The target is a CARDB domain-containing protein from Pseudomonadota.

Target sequence: MASGTLGQADLAATTNTAVYTVPAGKVASFNVNVLNRTTSNVTVRMAISATSSPTNSEFLEYEATVPANGVMERTGLVASAGKNLVIYASSTGVSVNVFGFEE

Starting nanobody, numbered sequentially along the chain: QVQLVESGGGLVQAEGSLRLSCLVSGDSYRYFYLGWYRQAPGKQREFVARILAGDHIKYADSVRGRFTISKDNSKKTLYLQMGSLQPEDTAVYYCRLIGYGDYWGQGTQVTVSS

This is the structural model for those sequences.
Amino acid sequence: MASGTLGQADLAATTNTAVYTVPAGKVASFNVNVLNRTTSNVTVRMAISATSSPTNSEFLEYEATVPANGVMERTGLVASAGKNLVIYASSTGVSVNVFGFEE
Amino acid sequence: QVQLVESGGGLVQAEGSLRLSCLVSGDSYRYFYLGWYRQAPGKQREFVARILAGDHIKYADSVRGRFTISKDNSKKTLYLQMGSLQPEDTAVYYCRLIGYGDYWGQGTQVTVSS
């Protein structure tokens, strides 16, 4: 039973990144922390999706502003086997950490 | 550190009801998973029910429709409402919290007489 860090990334700009994929046969309960390490605002998209290319219904955040040196956190997320946590940032300098539990 | 204390167990007649409570205390009330397990004499500990953050609930087939898991975050308490109890439900019931660590309570005895 895996508990703790489930995924981490330093995002590329304007690129969908699957930071965490729920393993086959499991369900995951997790929080996502997005840190803007830069001195400018960035915008972020966040989705739970079957692929790395989310459809509109799969977004949790779309072009949400993360202020300079600021943090965005989503908690209480649950995803089934094969789903991806997909994050997109408008610029580099964004850290994503996924902490949680799989069963 | 986190401590879990179960209560509400006891002796009940078949078809009766009990409500178990599990009080969470300690450093923080953060979890991804809150659950109930049980262990009958001579048997392995078995899953009963769990609730994930975000209110995803799962039951063992043997209790589905008779038991209800719930929580009250303001009281840091996990509940198990047990209805239509049968002698086969006799066991020590344990609560479990998975968050930063993986914690178990000491258990509370439930005895269902026929």

All structures and binding outcomes here are computed predictions, not measurements.

The binder's I98, in CDR3, rests against the target's F101. Would changing I to M at position 98 be a gain or a loss for binding?

A predicted loss, so the starting design remains the template, the best design so far. The variant cannot be placed reliably on the target. Methionine is also hydrophobic, but its flexible chain may fit the ring less snugly than branched isoleucine.

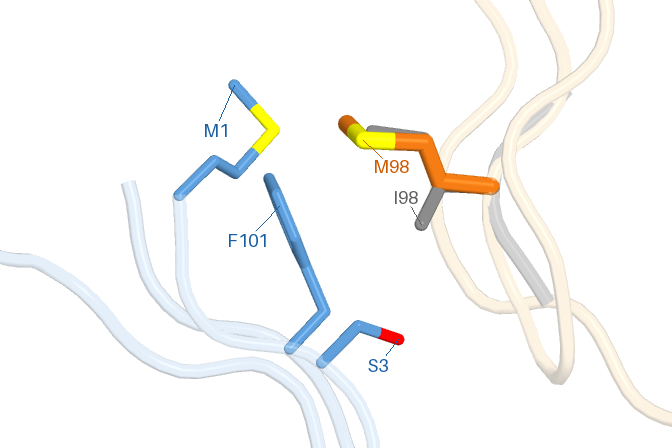
I to M at position 98, overlaid on the earlier pose near target M1, S3 and F101, with the old side chain gray, the new one orange and target residues blue. The close-ups each come from a single predicted structure, whose polar contacts are dashed; some don't hold up in repeat predictions, and the text doesn't count them.

In CDR1, the binder's F32 covers target S29 to N31 and F99 to F101, and its backbone hydrogen-bonds to S29. Is F to L at position 32 affinity-enhancing, affinity-reducing or affinity-neutral?

Affinity-enhancing, as predicted, and this variant becomes the template. Leucine touches only target F30, N31 and F101, and the pose shifts. The binder's Y33 gains target M1, and its Y100 gains N31 and a hydrogen bond to E73. Binder L52 and H56 leave target V78, and binder G99 loses its backbone bond to S3. The smaller side chain may let the nanobody settle more favorably.

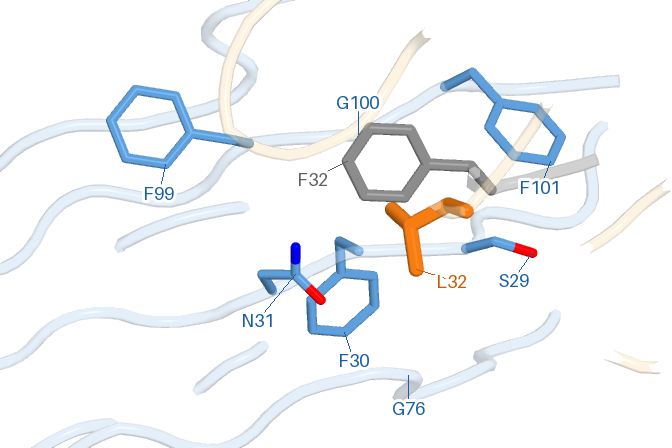
F to L at position 32, with target S29 to N31 and F99 to F101.

The binder's D102, in CDR3, hydrogen-bonds to target S3. With D to Y at position 102, does it still hold on as well?

No, it is predicted to hold on far less well, and no dependable pose emerges. A bulky ring is probably a poor substitute for a short carboxylate beside the serine.

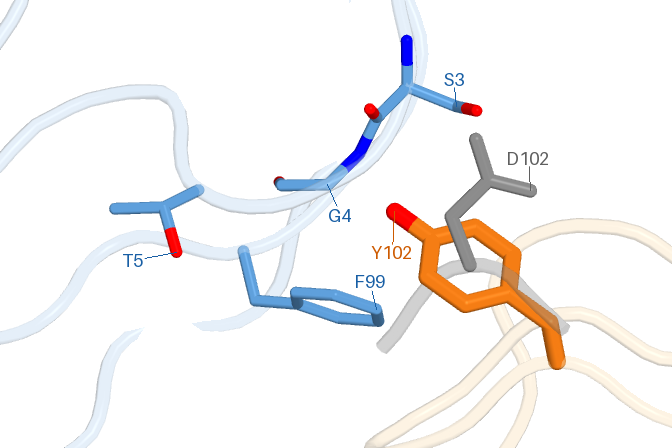
D to Y at position 102, near target S3, G4, T5 and F99.

The template's L32 contacts target F30, N31 and F101. How does the variant with L to Y at position 32 bind by comparison?

Much more weakly, in the prediction, with its placement uncertain. Phenylalanine was accommodated here, so ring size alone is an unlikely explanation. The added hydroxyl may be hard to bury.

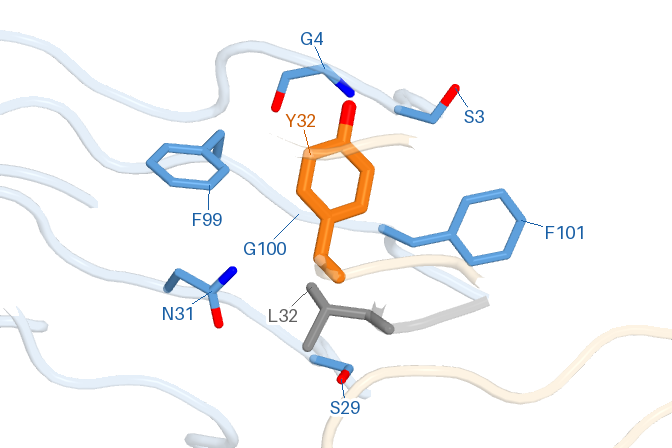
L to Y at position 32, near target S29, N31 and F99 to F101.

Binder I98 now lies against target S3, G100 and F101. Would I to N at position 98 be a gain or a loss?

A large predicted loss, leaving no trustworthy pose. Asparagine is similar in size, but its polar amide is presumably ill suited to covering an aromatic ring.

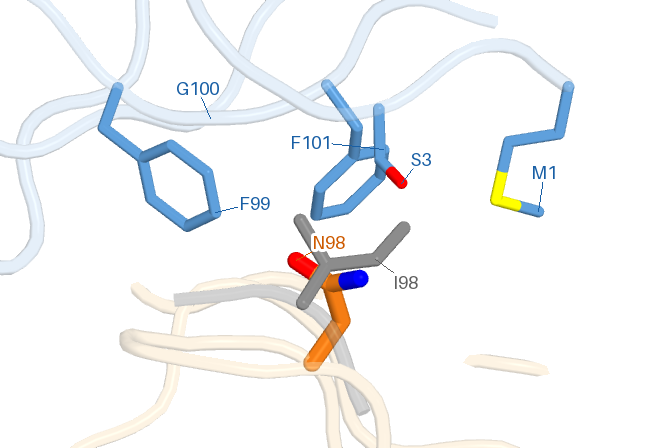
I to N at position 98, near target S3, G100 and F101.

Where binder L32 meets target F30, N31 and F101, would L to K at position 32 enhance affinity, reduce it or leave it alone?

It is expected to reduce it sharply, and the variant finds no convincing position. Lysine would likely bring a charge into a snug site with no acidic partner.

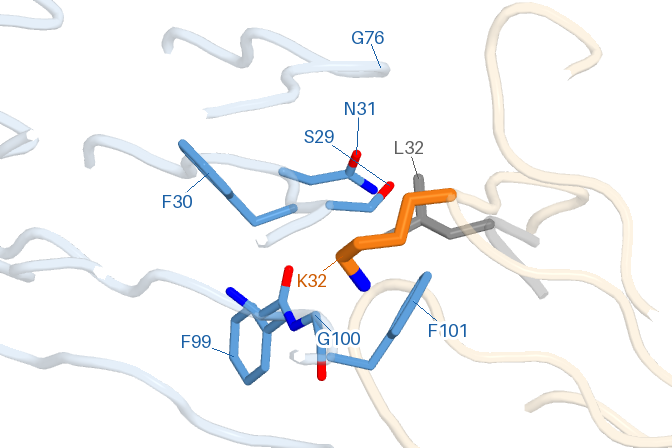
L to K at position 32, near target S29 to N31 and F101.

Binder D102 supplies a hydrogen bond to target S3. Is the hold as good after changing D to W at position 102?

No, the modelled hold is far weaker, and the pose is unresolved. Both aromatic replacements fare badly, suggesting that this spot prefers a small polar group.

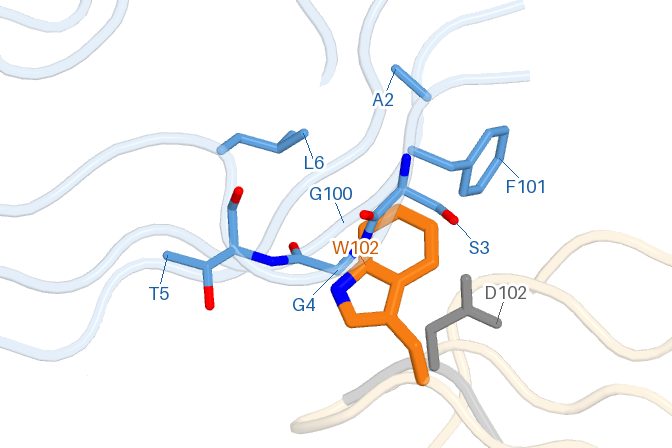
D to W at position 102, overlaid on the earlier pose near target A2 to L6.

In CDR2, the binder's L52 leans on target F101. How does binding compare after L to G at position 52?

It is predicted to be much weaker, with no reliable arrangement of the pair. Glycine removes the side chain that helps cover the target's ring, and it may also loosen the loop.

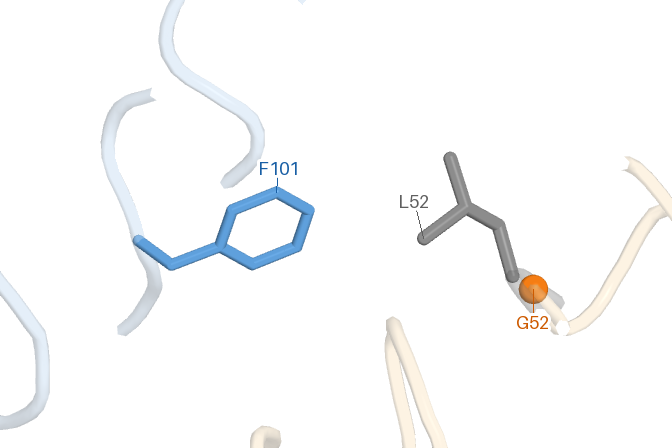
L to G at position 52, overlaid on the earlier pose beside target F101.

The binder's Y100, in CDR3, touches target N31, E73 and F99 and hydrogen-bonds to E73. Would Y to W at position 100 be a gain or a loss?

A large predicted gain, making this the new template. Tryptophan gives up the hydrogen bond but keeps all three neighbors and adds target V32, N33 and T75. Its broader ring seems to gain more by covering the strands than the hydroxyl contributed.

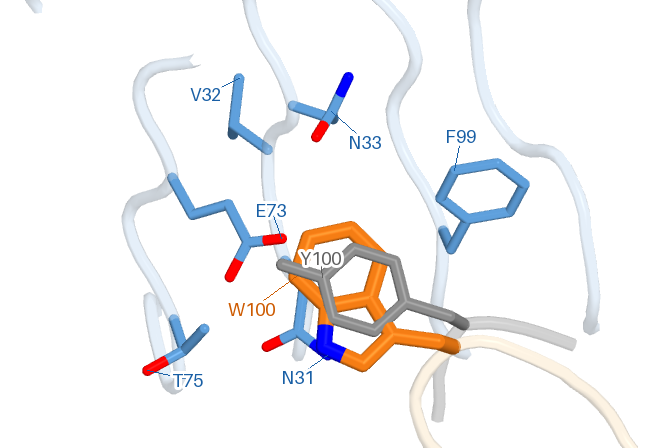
Y to W at position 100, with target N31, V32, N33, E73, T75 and F99.

Next door, binder G99 only grazes target N31, F99 and G100. Is G to H at position 99 affinity-enhancing, affinity-reducing or affinity-neutral?

Affinity-enhancing by prediction, and the change joins the template. Histidine hydrogen-bonds to target N31 through both backbone and side chain, and rests on T75. Binder L32 gains target S29 and G76, binder R96 trades its bond with S3 for one to the M1 backbone, and binder I98 leaves G100. Filling an underused spot probably helps secure the loop.

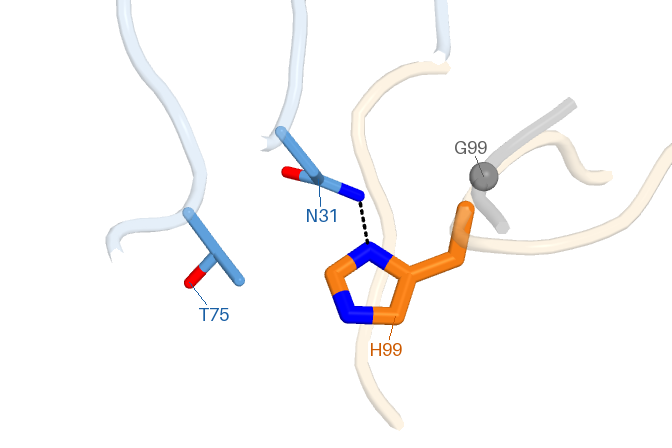
G to H at position 99, with target N31 and T75.

The binder's R50, in CDR2, forms a salt bridge with target E103. Does it hold on as well with R to H at position 50?

No, the predicted hold is weaker. Histidine scarcely reaches E103, and a second salt bridge, from binder R30 to target E73, also disappears. Shorter and mostly uncharged, histidine probably cannot replace arginine's pairing with the glutamate.

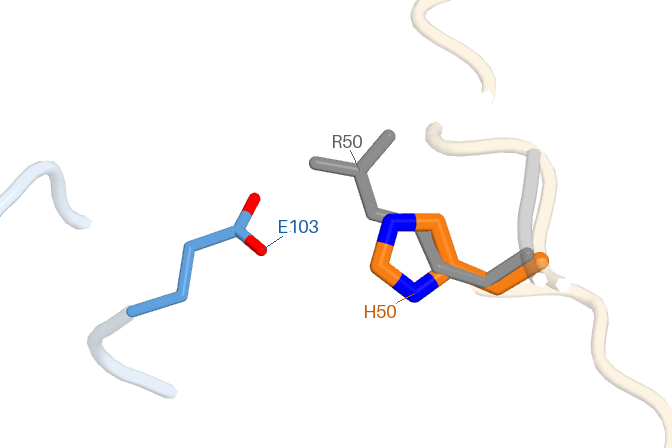
R to H at position 50, with target E103.

Binder L32 now sits among target S29, F30, N31 and G76. How does the variant with L to D at position 32 compare?

Its computed binding is much weaker. Aspartate hydrogen-bonds to target N31 and binder I98 gains target F99, but leucine's packing is gone and binder H99 loses both bonds to N31. The carboxylate may compete for N31 while being costly to bury.

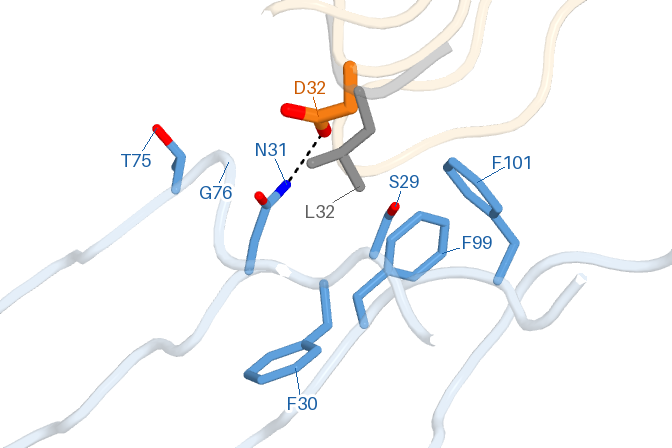
L to D at position 32, with target S29, F30, N31 and G76.

The binder's G101, in CDR3, makes only glancing contact with target F99. Would G to S at position 101 be a gain or a loss?

Neither one, according to the prediction, so the template keeps glycine. Serine also just brushes F99, suggesting that it adds little to the interface. The salt bridge from binder R30 to target E73 drops out without evident cost.

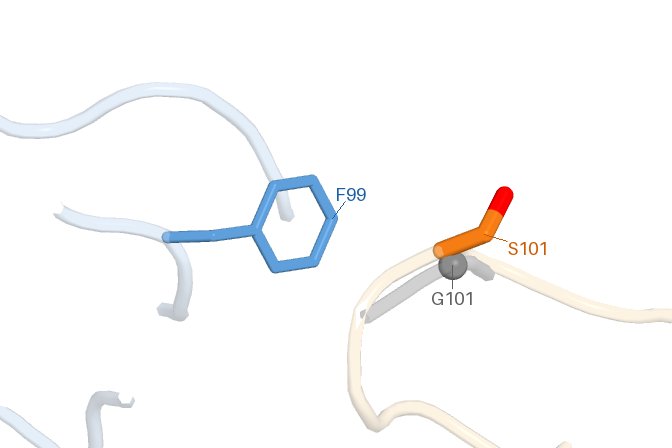
G to S at position 101, with target F99.

Binder I98 contacts target S3 and F101. What does I to E at position 98 do to affinity?

It greatly reduces predicted affinity, and no credible pose is found. A charge beside F101 is probably unfavorable. With methionine and asparagine also trailing, both shape and hydrophobicity appear to matter.

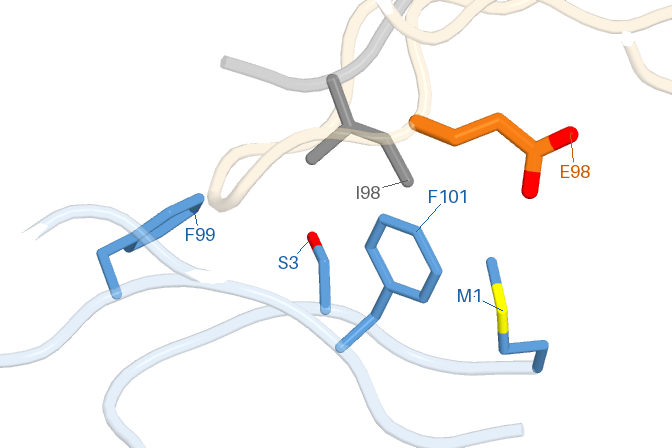
I to E at position 98, overlaid on the earlier pose near target M1, S3, F99 and F101.

Binder W100 spans target N31, V32, N33, E73, T75 and F99. Does the hold stay as good with W to F at position 100?

No, it is expected to weaken. Phenylalanine loses V32 and T75 while keeping the rest. Like tyrosine, it covers less than tryptophan, which supports the value of a broad ring.

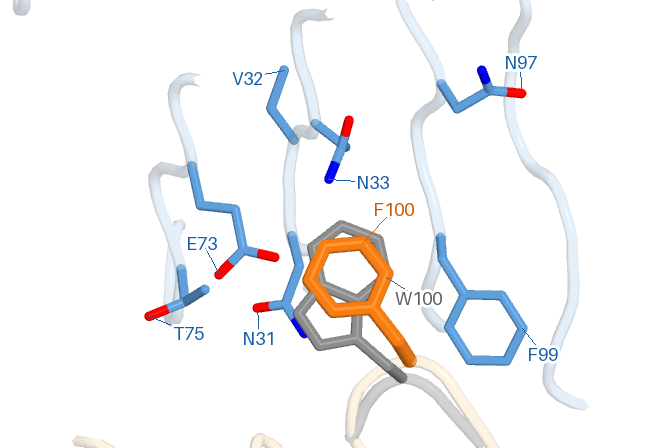
W to F at position 100, with target N31 to N33, E73, T75 and F99.

Binder L32 nestles against target S29, F30, N31 and G76. How does binding compare with L to N at position 32?

It is modelled as far weaker. Asparagine hydrogen-bonds to target S29 and N31, but binder H99 loses its backbone bond to N31. Even without a charge, polar bonds apparently cannot replace nonpolar packing here.

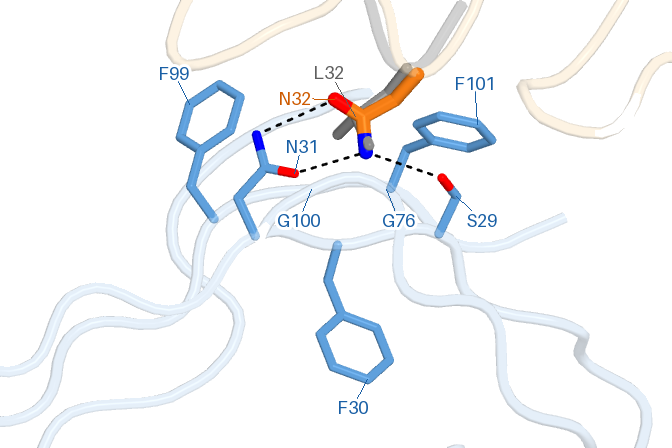
L to N at position 32, with target S29, F30, N31 and G76.

Binder H99 hydrogen-bonds to target N31 through backbone and side chain, and touches T75. Would H to Y at position 99 be a gain or a loss?

Neither, as predicted, and histidine stays. Tyrosine keeps the backbone bond and lies against N31 and T75, while the side-chain bond and the bridge from binder R30 to target E73 are lost. A ring together with the backbone bond seems sufficient.

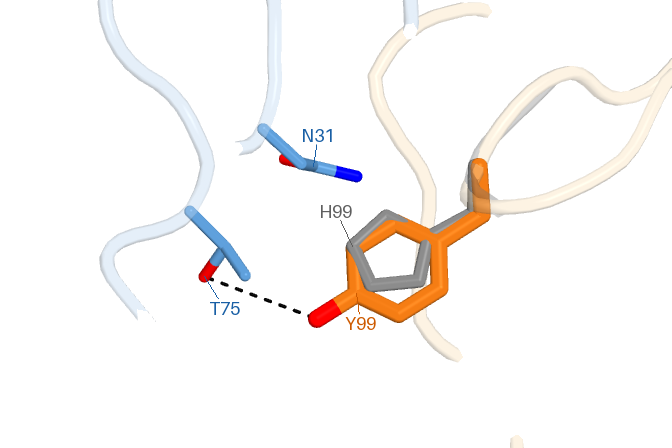
H to Y at position 99, with target N31 and T75.

Which design comes out best overall?

The one combining F to L at position 32, Y to W at position 100 and G to H at position 99. It is predicted to bind far better than the start, with a confidently modelled interface.

Final sequence: QVQLVESGGGLVQAEGSLRLSCLVSGDSYRYLYLGWYRQAPGKQREFVARILAGDHIKYADSVRGRFTISKDNSKKTLYLQMGSLQPEDTAVYYCRLIHWGDYWGQGTQVTVSS

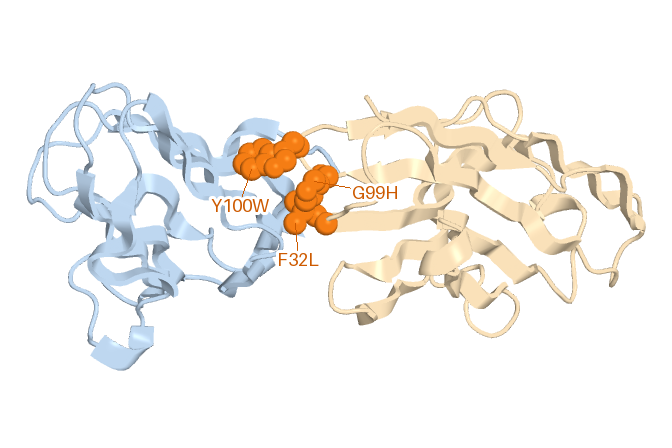
The final complex, with the target pale blue, the binder pale orange and the changed side chains as orange spheres.

What does this target want from a binder?

The predictions favor close packing across the target's strands around N31, F99 and F101. On the binder, that means compact, nonpolar leucine at 32, broad tryptophan at 100, and histidine or tyrosine at 99 with a backbone bond to target N31. Binder I98 and L52, accompanied by Y33, cover target F101. Two polar links appear worth keeping: binder R50 to target E103, and binder D102 to target S3. The bridge from binder R30 to target E73 looks dispensable, and binder position 101 accepts glycine or serine.

The predictions argue against polar or charged side chains at binder positions 32 and 98, even where they add hydrogen bonds. They also disfavor methionine at 98, glycine at 52, histidine at 50, smaller rings at 100 and bulky aromatics at 102.